Tuning an antibody against ribosomal protein bL21

The target is large ribosomal subunit protein bL21 from an Anaerolineales bacterium: MKFAIVESGGKQYRAVEGTTIDVDRLAHEVGKKFDFERVLLVADGDTVSVGTPTVSVKVSATVVDHIKGPKVLSFKYRPKKRIRVRGGNRAHYTRLKIESIG

The starting binder is an antibody Fv: VH: QVQLQESGPGLVEPSGTLSLTCAVSGGSDDDDLSSTWVRQTPGTGLEWIGEIFPVGYAFYNPSLKSRVTISVDKSKNQFSLKLSSVIAADTAAYYCARLEWEHVTFEYWGQGTLVTVSS VL: DIQMTQSPSSLSASVGDRVSITCRASQNITYKLNWYQQKPGKAPKLLINAASTLQSGVPSRVSGSGSGTDFTLTISSLQSEDFATYYCQQGQTLALTFGQGTKVEIK

A model of the two together, with the target as the first chain:
Amino acid sequence: MKFAIVESGGKQYRAVEGTTIDVDRLAHEVGKKFDFERVLLVADGDTVSVGTPTVSVKVSATVVDHIKGPKVLSFKYRPKKRIRVRGGNRAHYTRLKIESIG
Amino acid sequence: QVQLQESGPGLVEPSGTLSLTCAVSGGSDDDDLSSTWVRQTPGTGLEWIGEIFPVGYAFYNPSLKSRVTISVDKSKNQFSLKLSSVIAADTAAYYCARLEWEHVTFEYWGQGTLVTVSS
Amino acid sequence: DIQMTQSPSSLSASVGDRVSITCRASQNITYKLNWYQQKPGKAPKLLINAASTLQSGVPSRVSGSGSGTDFTLTISSLQSEDFATYYCQQGQTLALTFGQGTKVEIK
């Protein structure tokens, strides 16, 4: 089993080849294939490449979808208007399939 | 079946170093599993401390990173935890465990050992 | 890091009752949510991985559901051996986190 630690949007993720992860929204279109800019660790069986801080081993992913997280009822207080704003805010994510590690 | 057993002192003075060892038996260490430490305090629940690969690479919970060292001794089939500069809040049950990476599950656990930080 | 909030903190129920425990993640964790059972003096035991996949030997009265940020563990007919504390755990990001636990007390 091949796996890596990848960084996206300042967060680190455990990436297993052939699986999906959801990262903070990326600008890539659905179907776009790309390599992670920052890979911190790659493991392939008994072989481990460790970043100082990053490794040169490529981790390729395909954008599967852009998804919204659940609606979170937000409460915004506007003192000068004395009106409370109620609205739904949703975090936006990009679903990635991990195509290959190294 | 993999079996894990913690050992080490149950009492540590404030500002000292907590030091635990986990003995691994009954299984293969050629699986792509991480060796981990998890602690549990009454009322606060479980906290992942960090993990180490067989090759000796470790990484840690950011909240503890400055005080934690995890290491492996392959010749003894053991891995260890050191937590420096301990305070009362470090009083907990400490577990060693094995983490499976496909589903990110703690599949195998030791029995746990209580470590008390007290003057 | 991702906060996991369980609800309720404790509950009391009778044998045969249906109980549900919820776990809410502070951000999307897809289906990377695991459930553990812990009895006093024992290590946690994995019940469910990937939100809904039962581990071998776990009785079918135990089930899990949800994705994204809201997850539920359900015991459809509570038995005396289900008296325990239950924890959820996310595996989405590198730093792993657990819910604070739900104690199930049998009346």

The site lies mostly on the target's strands. VH covers a hydrophobic patch of F3, I5, L41, V48 and V50, VL meets Q12, Y13 and D22, and both chains converge on R14. Binder residues always carry VH or VL and are numbered sequentially along each chain; unprefixed residues are the target's.

All structures here are predicted, and the binding verdicts are computed from them rather than measured. Each round is compared with the reference, the best design so far.

Round 1. What do VH W101Y and VL L94W do together? The original tryptophan rests against F3, I5 and R14. The leucine touches I5, Q12 and R14, and its backbone hydrogen-bonds to the last two. Result: The variant is expected to be a much weaker binder. It has no reliable pose, so the contacts cannot say why.

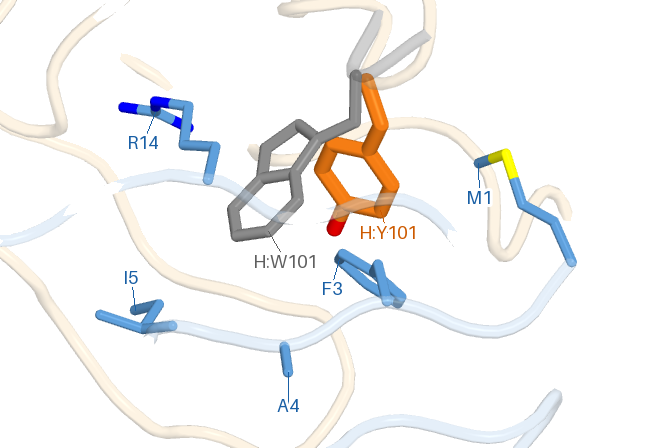
VH W101Y overlaid on the reference pose, with the old side chain gray, the new one orange and target M1, F3, A4, I5 and R14 blue. Only one of the repeated predictions is pictured each time, with dashes for its possible hydrogen bonds; the description keeps to bonds found in a majority of the models.

Round 2. How about VH F59H with VL L94F, replacing two residues that touch I5? Result: A much weaker binder is expected, with no dependable placement. Histidine may be too polar beside I5, or phenylalanine too bulky for the leucine's space.

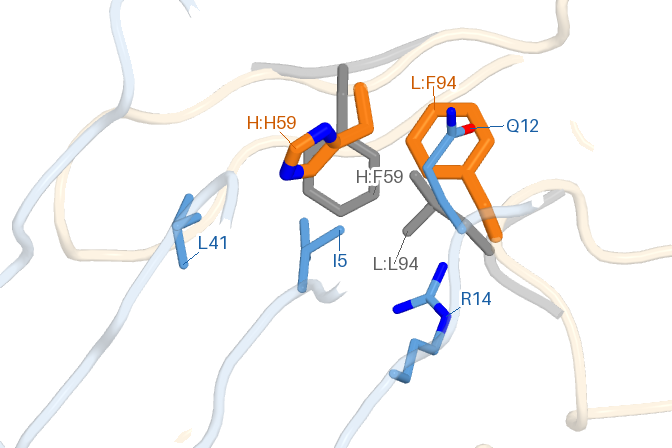
VL L94F and VH F59H overlaid on the reference pose, near I5, Q12, R14 and L41.

Round 3. VH E51 forms a salt bridge with R14, and VL L96 leans against it. What follows from VH E51N and VL L96M? Result: This pair is expected to make a much weaker binder, and its pose is uncertain. Losing the charge that pairs with R14 is a plausible cause.

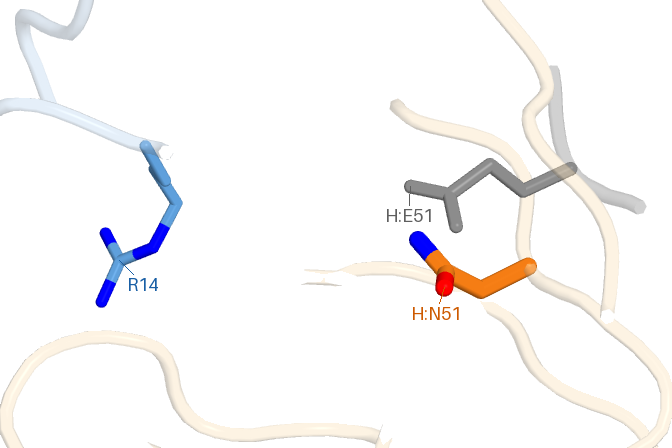
VH E51N beside target R14.

Round 4. What if VH E51P, VH V55Y and VH F59Y replace residues contacting R14, V48 and I5, respectively? Result: The prediction is a much weaker binder that docks unconvincingly. Proline cannot keep the salt bridge and may distort the backbone, though either tyrosine could contribute.

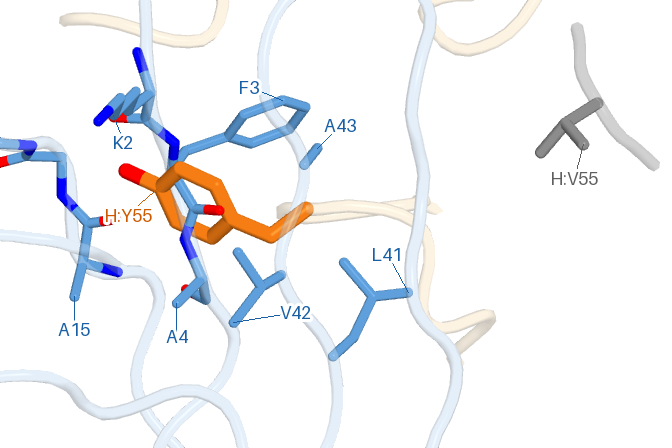
VH V55Y overlaid on the reference pose, with target residues including F3, V16, L41 and A43.

Round 5. VH E51 pairs with R14, VL N28 hydrogen-bonds to D22 and touches Y93, and VL Y31 grazes T20. How do VH E51Y, VL N28D and VL Y31W fare? Result: Again the design is expected to be a much weaker binder, without a trustworthy pose. It gives up the salt bridge, and the new aspartate may repel D22.

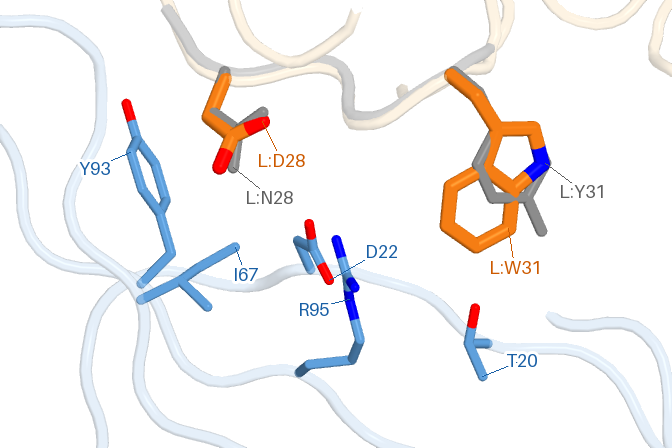
VL N28D and VL Y31W overlaid on the reference pose, near T20, D22, I67, Y93 and R95.

Round 6. VL T30 sits against D22. What does removing its methyl group with VL T30S do? Result: The variant is expected to be a stronger binder and becomes the reference. Serine only brushes T20, D22 and R95, while VL Q92 gains packing against D22. The smaller residue may let its neighbours settle closer.

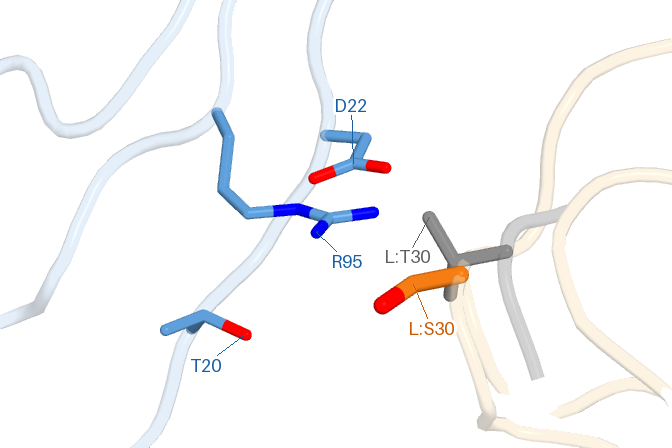
VL T30S with target T20, D22 and R95.

Round 7. What comes of VH E102S, VH V104I and VL L96Y? The glutamate touches M1, while the valine and leucine flank R14. Result: A much weaker binder is predicted, and no clear pose emerges. The two larger side chains might crowd R14.

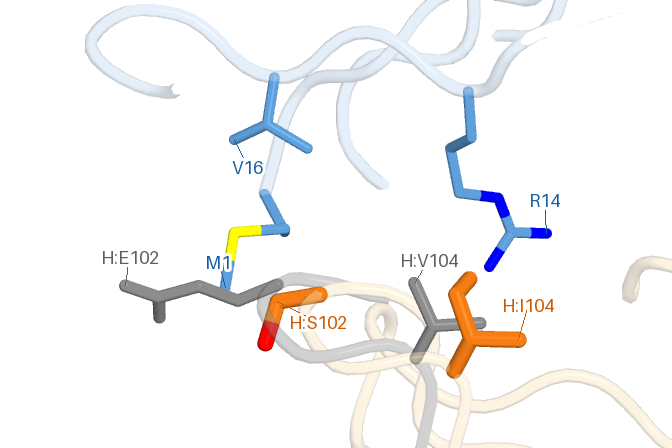
VH E102S and VH V104I with target M1, R14 and V16.

Round 8. VH Y57 covers L41 and V50, VL S30 skims the D22 area, and VL L94 meets I5, Q12 and R14. What about VH Y57M, VL S30H and VL L94Y? Result: This is expected to be a much weaker binder, with its placement unresolved. All three aromatics at VL 94 have now accompanied losses, suggesting limited room, though none is tested alone.

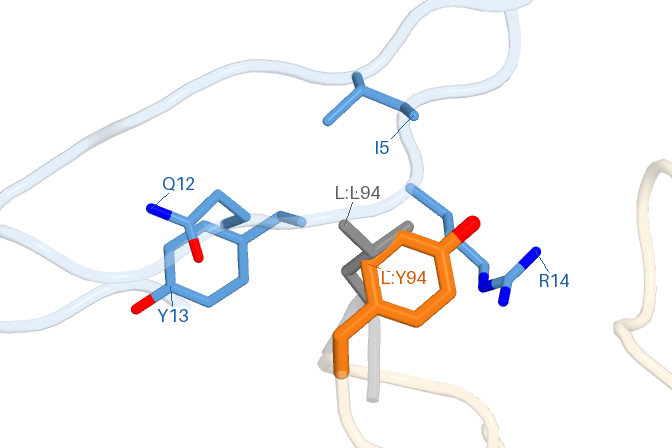
VL L94Y overlaid on the reference pose, near I5, Q12, Y13 and R14.

Round 9. How do VH D31N, VH Y57F and VL L94V combine? The aspartate lies near the similarly charged D46, the tyrosine on L41 and V50, and the leucine on I5, Q12 and R14. Result: A stronger binder is expected, and all three mutations join the reference. VH N31 touches G45 and D46 and hydrogen-bonds to the latter, while VH F57 keeps both hydrophobic contacts. VL V94 trades packing on R14 for Y13 but retains its backbone bonds, and VL T93 gains one to R14. Relief of charge repulsion probably helps, but the credit cannot be divided.

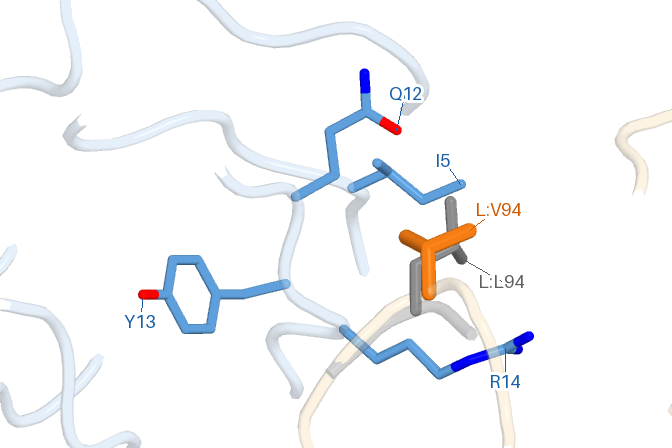
VL L94V with target I5, Q12, Y13 and R14.

Round 10. VH N31 meets G45 and D46, VH F53 covers F3 and L41, and VL T93 contacts Y13 and R14. What happens with VH N31I, VH F53V and VL T93R? Result: The variant is expected to be a weaker binder. Isoleucine loses D46, valine loses L41, and arginine lands beside the positive K11. Any of these could outweigh a new hydrogen bond from VL S30 to R95.

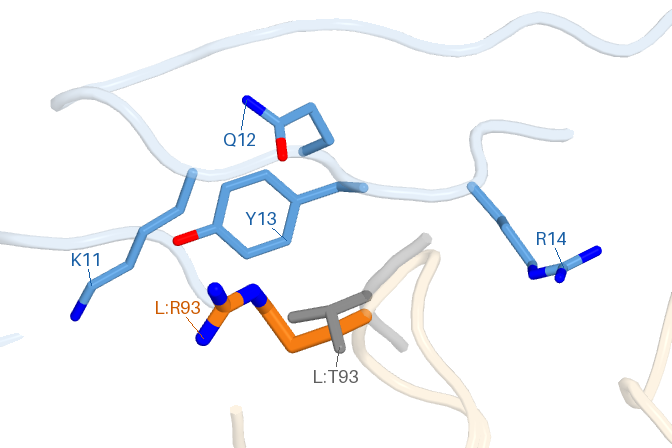
VL T93R with target K11, Q12, Y13 and R14.

Round 11. VL S30 lightly touches T20, D22 and R95. What does the reversal VL S30T do now? Result: It is expected to give a much weaker binder. Threonine presses on D22 again, and VL N28 loses a backbone hydrogen bond to Y93. As round 6 suggests, the methyl may hinder this loop's fit.

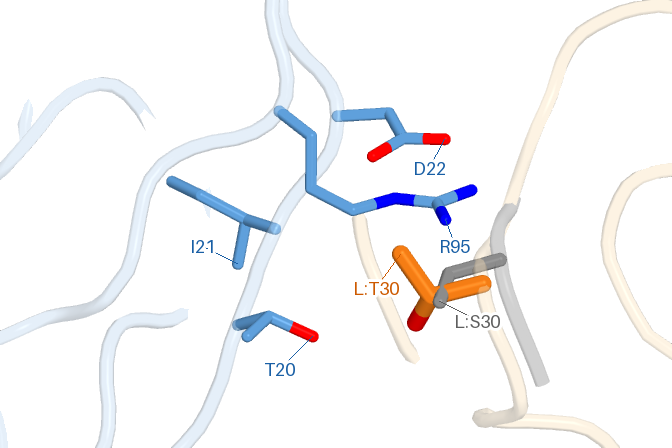
VL S30T with target T20, I21, D22 and R95.

Round 12. The ring of VH F59 rests on I5. What is the effect of VH F59T? Result: This mutation alone is expected to make a much weaker binder, with no credible pose. Threonine is probably too small and polar to cover I5.

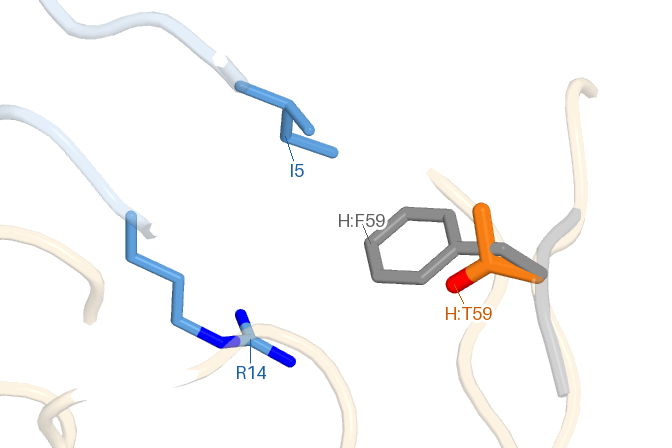
VH F59T overlaid on the reference pose, near I5 and R14.

Round 13. VL G91 makes only glancing contact with R14. How does VL G91E behave? Result: The expectation is a much weaker binder. Glutamate also just grazes R14, forming no salt bridge, and VH N31 loses contact with G45. The contacts explain little, though replacing glycine may strain the loop.

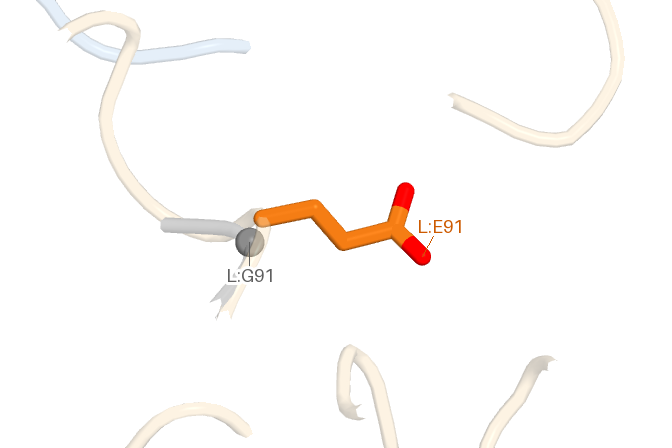
VL G91E, with no target residue close enough to be drawn.

Round 14. VH F53 touches F3 and L41, VH V55 touches V48, and VL L96 touches R14. Where do VH F53Y, VH V55L and VL L96K lead? Result: The design is expected to be a much weaker binder, and its pose shifts. Tyrosine adds I5, leucine moves to V50, and lysine finds no steady partner. VH W101 and VL Q27 gain contacts, but the VH E51 salt bridge is among several lost. A positive charge near R14 may drive the rearrangement.

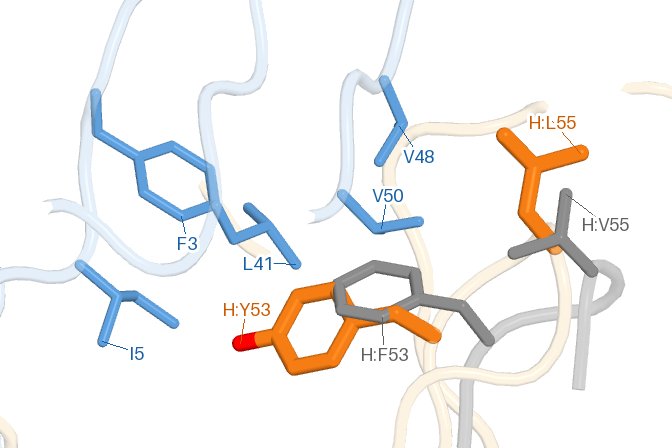
VH F53Y and VH V55L near F3, I5, L41, V48 and V50, with the old binder overlaid on the new pose.

Round 15. VH S35 has no steady target contact, while VL Q92 touches Y13 and D22 and hydrogen-bonds to the backbones of R14 and D22. What do VH S35W and VL Q92L bring? Result: The pair is expected to make a stronger binder, and both mutations are kept. Leucine retains Y13 and the R14 bond, exchanging D22 for the hydrophobic I21. That contact may explain the gain, although the tryptophan, also without a steady target contact, could help from within the antibody.

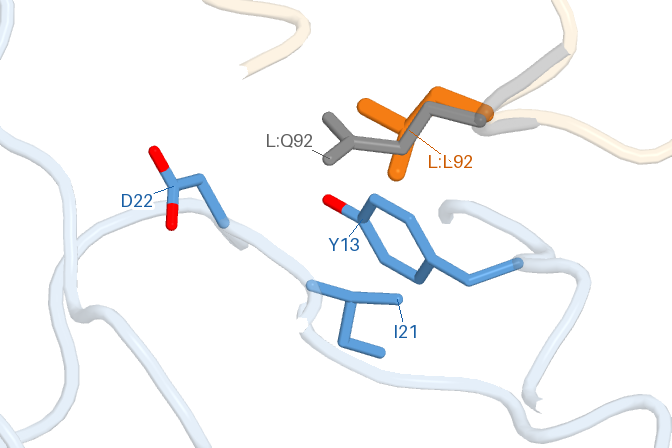
VL Q92L with target Y13, I21 and D22.

The round 15 design is the best overall and is expected to be a much stronger binder than the start. It carries VH D31N, VH S35W, VH Y57F, VL T30S, VL Q92L and VL L94V.

Its sequence is: VH: QVQLQESGPGLVEPSGTLSLTCAVSGGSDDNDLSWTWVRQTPGTGLEWIGEIFPVGFAFYNPSLKSRVTISVDKSKNQFSLKLSSVIAADTAAYYCARLEWEHVTFEYWGQGTLVTVSS VL: DIQMTQSPSSLSASVGDRVSITCRASQNISYKLNWYQQKPGKAPKLLINAASTLQSGVPSRVSGSGSGTDFTLTISSLQSEDFATYYCQQGLTVALTFGQGTKVEIK

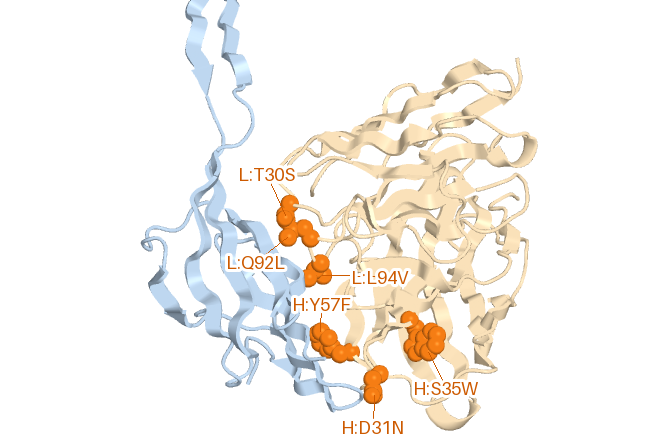
The final complex, with the target pale blue, the binder pale orange and side chains that differ from the start as orange spheres.

The predictions favor a binder that covers the hydrophobic patch with aromatic rings at VH 53, 57, 59 and 101 and valine at VH 55, with the clearest evidence for VH F59. Around R14, they favor the negative charge of VH E51, flanked by the modest aliphatic side chains of VH V104 and VL L96.

VL 92 to 94 hold Q12 and R14 through backbone hydrogen bonds, and the best model has leucine at VL 92 and compact valine at VL 94. Near the acidic D22 and D46, the predictions favor neutral polar residues: asparagine at VL 28 and VH 31, and serine rather than threonine at VL 30.

They argue against threonine at VH 59 and glutamate at VL 91. They also disfavor aromatics at VL 94, loss of the R14 salt bridge and like charges facing each other, though those lessons come from mutations made in combination.